Mutating a minibinder against ribosomal RNA large subunit methyltransferase H

The target is bacterial ribosomal RNA large subunit methyltransferase H.

Target sequence: MKEFHLITVGKLKDKHLEAIEADYLKRIKNPKLILHEVKASADHPETEAKNVIKKVETLSSDSKMILLTEFGTEYDSQKFSRWLSTEIQNHCLIFVVCGAQGPSSALKEKAHFQLSLSALTLPHKLARILLVEQLYRAQTIREGHPYHN

Starting binder, 74 residues: GKEEERAEKKTFEAFDEIREFIKILRERMKKNGDENGEAERKERRAFFAEMMRDLEEKEKAYKERMKKRKAEES

In silico complex, binder last:
Amino acid sequence: MKEFHLITVGKLKDKHLEAIEADYLKRIKNPKLILHEVKASADHPETEAKNVIKKVETLSSDSKMILLTEFGTEYDSQKFSRWLSTEIQNHCLIFVVCGAQGPSSALKEKAHFQLSLSALTLPHKLARILLVEQLYRAQTIREGHPYHN
Amino acid sequence: GKEEERAEKKTFEAFDEIREFIKILRERMKKNGDENGEAERKERRAFFAEMMRDLEEKEKAYKERMKKRKAEES
Repeated sequence: MKEFHLITVGKLKDKHLEAIEADYLKRIKNPKLILHEVKASADHPETEAKNVIKKVETLSSDSKMILLTEFGTEYDSQKFSRWLSTEIQNHCLIFVVCGAQGPSSALKEKAHFQLSLSALTLPHKLARILLVEQLYRAQTIREGHPYHN
Repeated sequence: GKEEERAEKKTFEAFDEIREFIKILRERMKKNGDENGEAERKERRAFFAEMMRDLEEKEKAYKERMKKRKAEES
């Protein structure tokens, strides 16, 4: 068990969202979450997918890629925490949040798992913050910290 | 049918979940930002208020779509 990785396409470009994300990132420690921003290319979604895949391949050969999609598996917070605890025993986890165009078929084929955070279609910036919050919440559940309640 | 009713219930629950998420973010930023000036606090409050209004607009549109669909089915 080493680290979580989060690959995002594009920048938040919003000072309030950046402050929120930074606060959660510094509190996620076991394992630590490392953020990687891949350049957005709205005119070239295939190039975006290629850059994400390239980044995944440089991080670890034994990693598990978890793609956020609208139709992926949805967990409540307790199940999410237990699922994470199981997965990190043997794998480096790489979460991927796509840009405004959503995930390409190339990314879906490459992903080991598809995760959904909500039945709602969320703006990609909000989905990014929700993931980071959910990862922190899962840590607090694992550690018995009262944040979840 | 029953499947449509379950999907509708799940969607409304998702609106409630995201509403609560926005409140959690607002409270966390409030605690971290008490040292800032009034202008910064006002800007932060406006930011979260707009986020909540956007969510409420989506929920209203969803309710109107469901009402229209049910009326057409009768």

None of these binders has been made or tested, so every structure and binding effect is a prediction.

Step 1. Is complex formation predicted to be favoured or disfavoured by the binder mutation A7R?

Result: Neither; it is about the same. Position 7, on the binder's first helix, makes no lasting contact with the target as either alanine or arginine, so the added charge apparently finds no partner. The starting design is kept.

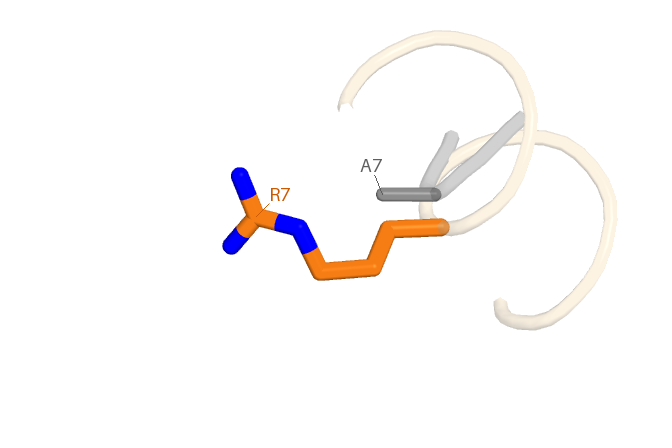
A7R, with no target residue near enough to draw; close-ups show old side chains in gray, new ones in orange and target residues in blue. The close-ups each come from a single predicted structure, whose polar contacts are dashed; the text goes by what most predictions agree on, which may be fewer bonds.

Step 2. Is the predicted effect of E43L with R44H on affinity positive, negative, or null?

Result: Strongly negative. On the binder's second helix, E43 forms a salt bridge with target K15, and both E43 and R44 rest against target H16. The variant cannot be placed reliably on the target, so its contacts are unknown. Leucine cannot form the salt bridge, but either mutation could be responsible, and both are dropped.

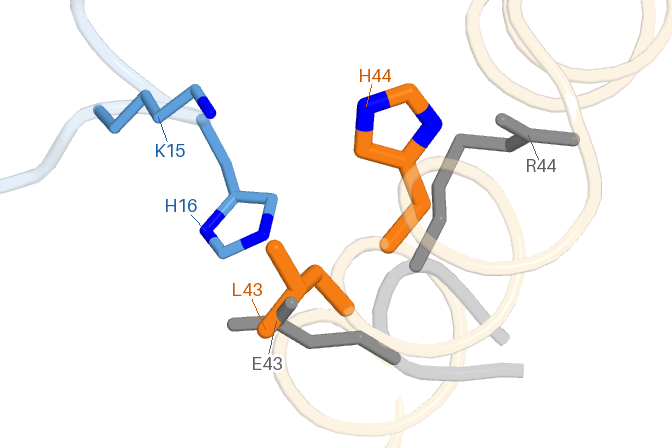
E43L and R44H beside target K15 and H16.

Step 3. How would you rate E43Y for predicted affinity: positive, negative, or null?

Result: Negative, most likely, and by a wide margin. Tyrosine still lies against target H16 but trades the salt bridge to target K15 for a hydrogen bond to target D14. Contacts also shift elsewhere, with binder L25 losing target Y24, for example. This single mutation suggests that a negative charge near K15 matters, and E43 stays.

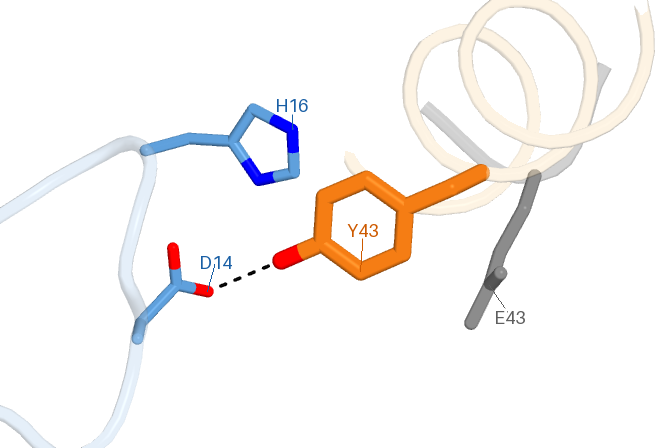
E43Y with target D14 and H16, the old binder laid onto the new pose.

Step 4. What do F15Y and E43L together do to predicted affinity?

Result: They reduce it sharply. Binder F15 ordinarily sits against target L120, and the variant has no dependable modelled position. The pair adds a hydroxyl beside a hydrophobic residue and again removes the charge facing target K15. That loss might be enough alone, so F15Y cannot be judged separately. Neither is kept.

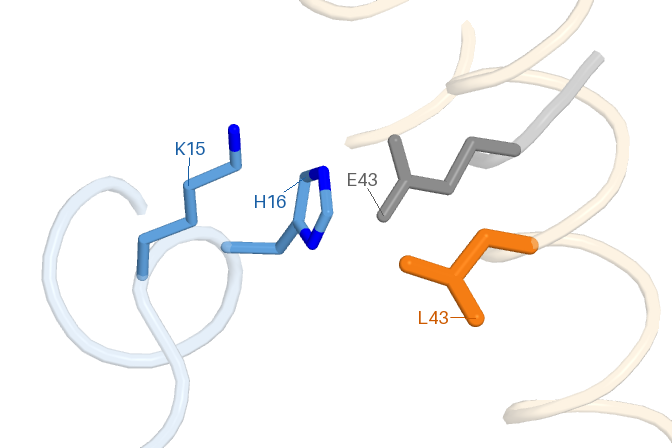
E43L beside target K15 and H16.

Step 5. Is the T11W variant predicted to bind more strongly than the best design so far?

Result: No, more weakly. Binder T11 only grazes target L120, whereas tryptophan presses against both A119 and L120. Meanwhile, binder L25 loses its contact with target Y24. The bulky ring may shift the first helix, gaining contact locally at a cost farther along. T11 stays.

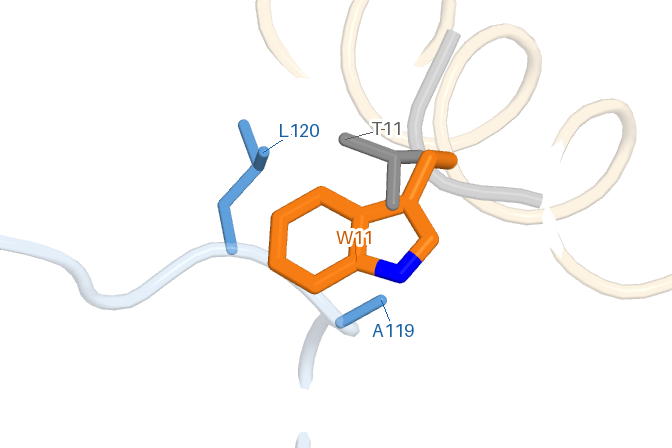
T11W next to target A119 and L120.

Step 6. Do R28Q and E43L together favour or disfavour modelled complex formation?

Result: They disfavour it heavily. Binder R28 forms a salt bridge with target D23 and both touches and hydrogen-bonds to target Y24, while binder E43 pairs with target K15. With both charges gone, no trustworthy arrangement of the complex emerges. Losing the salt bridges is a plausible cause, though each mutation's share is unknown. Both are discarded.

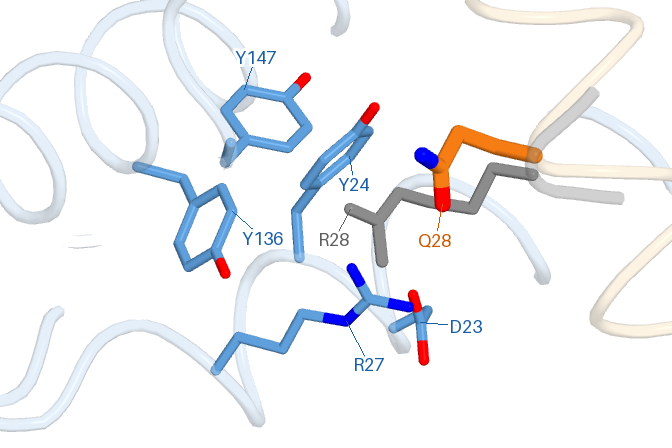
R28Q among target D23, Y24, R27, Y136 and Y147.

Step 7. Is the computed effect of I18T on affinity positive, negative, or null?

Result: Negative. Binder I18 nestles against target L120 and L122, while the smaller, more polar threonine only brushes those leucines and S118. This hydrophobic patch seems to need the coverage that isoleucine gives, so I18 stays.

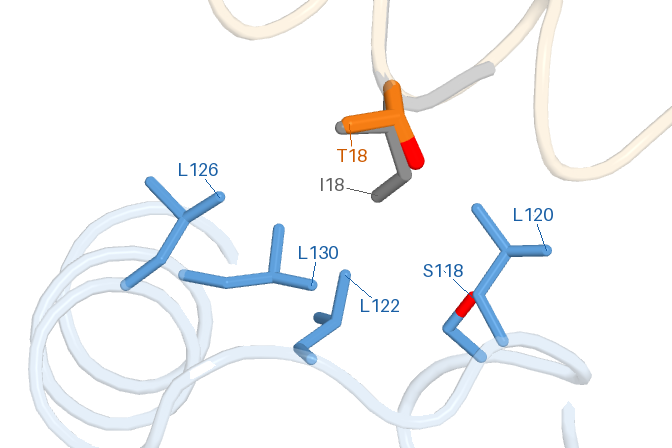
I18T with target S118, L120, L122, L126 and L130.

Step 8. Would you rate A14G with F21V as positive, negative, or null for predicted affinity?

Result: Most likely very negative. Binder A14 lies against target A119 and L120, and binder F21 spans target L126, I129, L130 and E133. The variant's placement is too uncertain to read contacts from. Valine has much less reach than phenylalanine, and glycine tends to loosen helices, so either could contribute. Neither is kept.

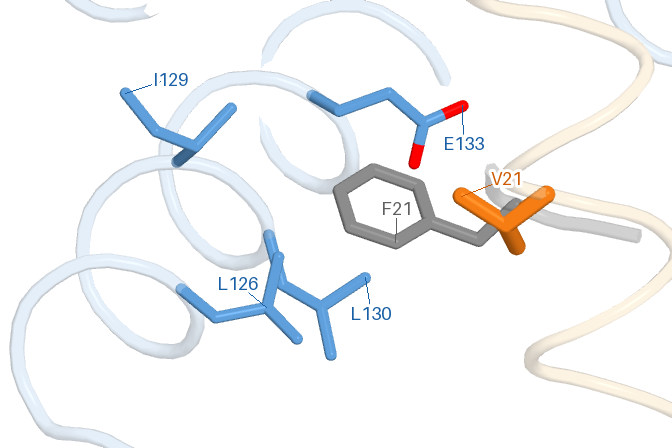
F21V with target L126, I129, L130 and E133, the variant laid onto the earlier design's pose.

Step 9. What happens to expected affinity with A14I and M51L?

Result: It falls steeply. Binder A14 fits against target A119 and L120, whereas binder M51 hardly reaches target L17 and L126. The variant settles into no convincing position. Isoleucine may crowd a space suited to alanine, but this pair does not isolate that effect. The starting design remains the best design so far.

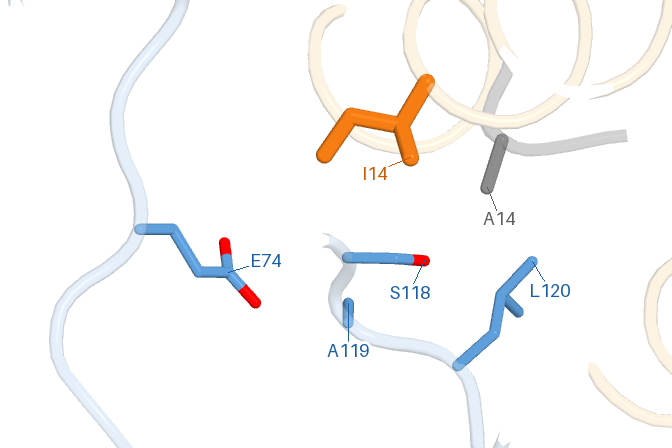
A14I near target E74, S118, A119 and L120.

Step 10. Is the I24L variant a stronger predicted binder than the best design so far?

Result: Yes, stronger. Binder I24 only skims target Y24, R137 and Y147, while leucine settles against target E133 and Y147. The two side chains are the same size, so moving the branch farther from the backbone probably improves the fit. I24L is carried forward.

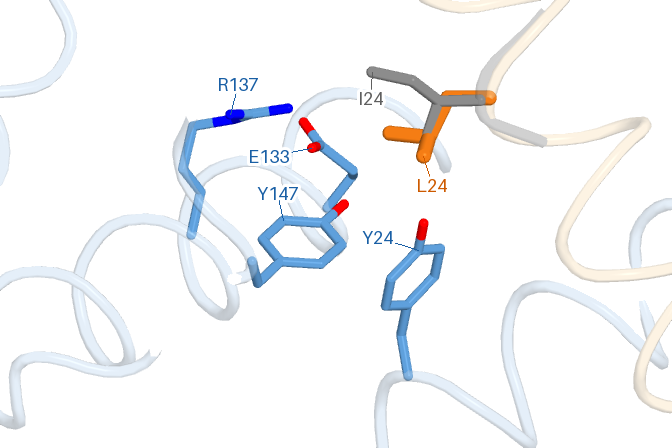
I24L among target Y24, E133, R137 and Y147.

Step 11. Is modelled complex formation favoured or disfavoured by I18Y with M29I?

Result: Disfavoured. Binder Y18 keeps the contacts with target L120 and L122 and adds L126, which binder M51 also gains but binder F21 loses. Binder position 29 moves from target A19 and I20 to H16 and I20. The tyrosine may displace F21, although M29I could also be the cause. Both are dropped.

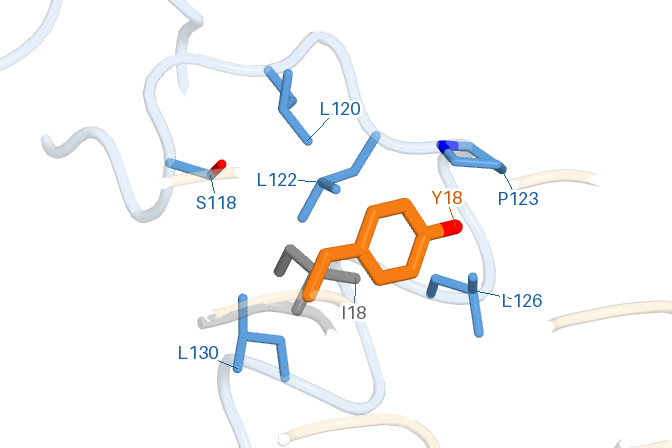
I18Y with nearby target residues, including L120, L122 and L126.

Step 12. Is the predicted effect of L24Y on affinity positive, negative, or null?

Result: Negative, and large. The new tyrosine hydrogen-bonds to the target's Y24 and Y147 and still leans on Y147, but gives up leucine's contact with target E133. The ring may be too large here, and new hydrogen bonds need not repay the cost of taking polar groups out of water. Binder L24 stays.

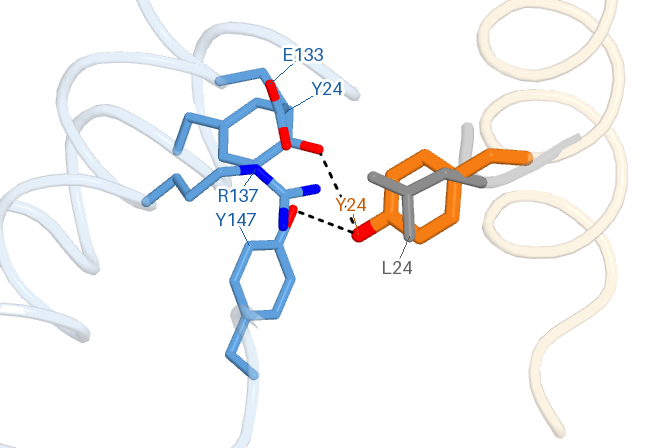
Binder L24Y among target Y24, E133, R137 and Y147.

Step 13. How does R28K rate for predicted affinity: positive, negative, or null?

Result: Negative, most likely. Like arginine, lysine forms a salt bridge with target D23, touches target Y24 and sits near the positive charge of target R27. It also rests against D23, so the contacts do not explain the decline. R28 stays.

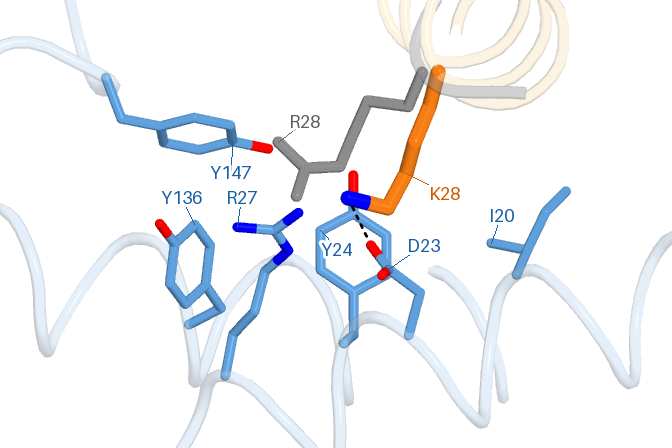
R28K with nearby target residues, including D23, Y24 and R27.

Step 14. What does M29A do to predicted affinity for the target?

Result: It raises it. Binder M29 lies against target A19 and I20, while alanine makes only glancing contact with I20. Elsewhere, target H16 gains a hydrogen bond from binder E43 and a contact with binder F48. Removing bulk may let the second helix sit better against H16. M29A is carried forward with I24L.

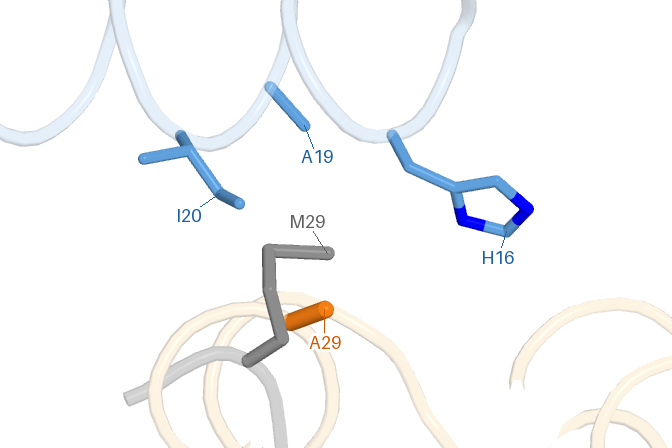
M29A beside target H16, A19 and I20.

Step 15. Is the variant with N32I and F47Y expected to bind more strongly than the best design so far?

Result: Yes, more strongly. Binder N32 scarcely meets target A19, I20 and D23, whereas isoleucine fits against them. At binder position 47, tyrosine keeps the contacts with target D14 and H16, loses L17 and adds a hydrogen bond to D14. The gain could come from the added nonpolar surface, the hydroxyl or both. Both mutations are carried forward.

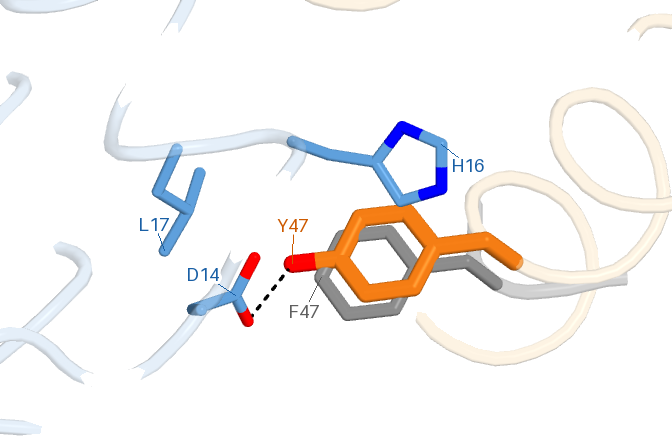
F47Y beside target D14, H16 and L17.

Step 16. In this updated design, does A7R favour or disfavour predicted complex formation?

Result: Neither; it is essentially unaffected. As in step 1, neither side chain at binder position 7 holds a contact with the target, which suggests that the position lies outside the interface. A7 stays.

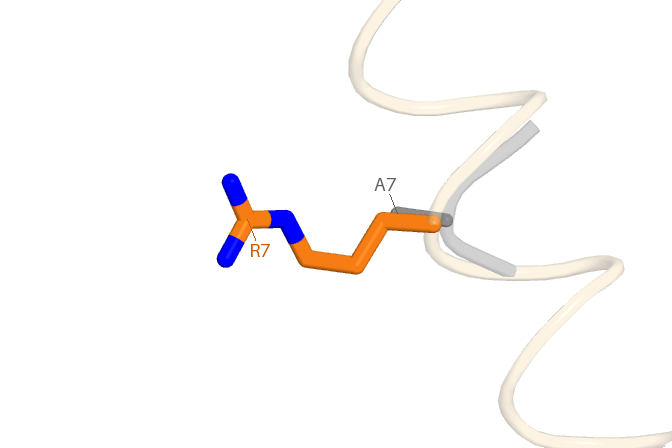
A7R, with no target residue close enough to show.

Step 17. Is the modelled effect of K10N on affinity positive, negative, or null?

Result: Negative. Binder K10 forms a salt bridge with target E74. The shorter, neutral asparagine loses it and merely grazes target A119, so the charge pair probably helps hold this end of the helix. K10 stays.

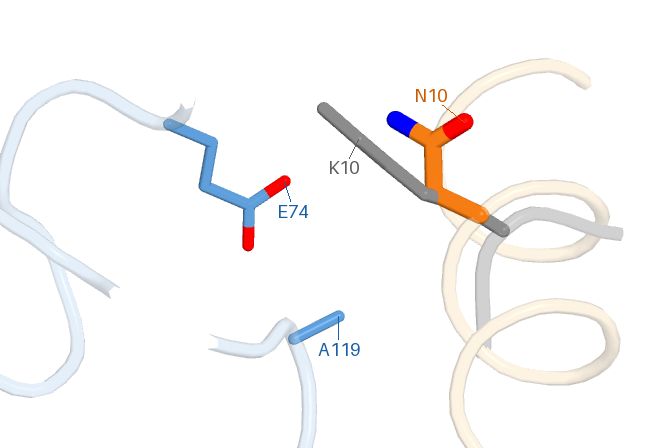
K10N near target E74 and A119.

Step 18. Would you rate K10R with Y47A as positive, negative, or null for predicted affinity?

Result: Null, most likely. Arginine preserves the salt bridge with target E74. Alanine at binder position 47 loses the hydrogen bond and packing with target D14 and only just reaches target H16. Either the tyrosine contributes little or arginine offsets its loss, and this pair cannot tell us which. Neither mutation is kept.

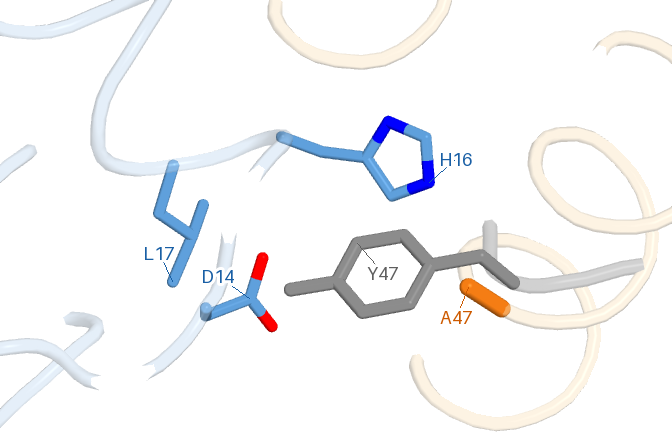
Y47A beside target D14, H16 and L17.

The best design overall carries I24L, M29A, N32I and F47Y. It is predicted to bind far better than the starting design, and its interface is modelled with confidence.

Final binder: GKEEERAEKKTFEAFDEIREFIKLLRERAKKIGDENGEAERKERRAYFAEMMRDLEEKEKAYKERMKKRKAEES

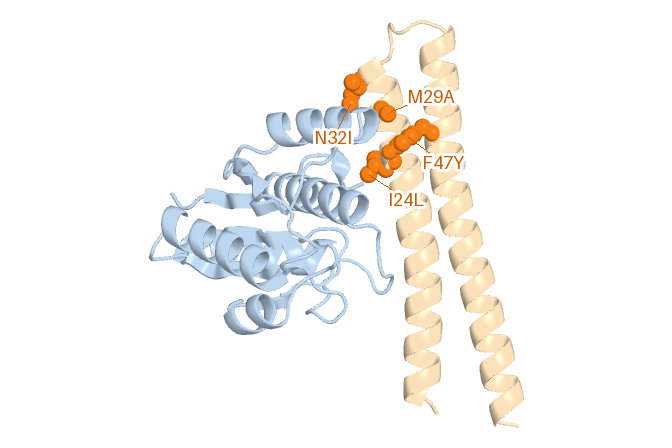
The whole final complex, with the target in pale blue, the binder in pale orange and side chains that differ from the start as orange spheres.

What does this target want from a binder? The predictions favour a fitted hydrophobic face on the first helix. Binder A14, F15 and I18 cover the target loop around A119, L120 and L122, binder F21 meets target L126, I129 and L130, and binder L25 meets target I20 and I129. Leucine is the preferred side chain of those tried at binder position 24, and a small alanine is preferred at 29. Isoleucine at 32 and tyrosine at 47 are favoured as a pair, with their separate contributions unresolved.

Around that face, the predictions favour complementary charges: a positive side chain at binder position 10 for target E74, arginine at 28 for target D23, and glutamate at 43 for target K15. They argue against giving up binder E43, since every variant without it fares far worse, and against large rings at binder positions 11 and 24 or a small polar residue at 18. Binder A14 and F21 are also safest left alone, although the evidence there comes only from paired mutations.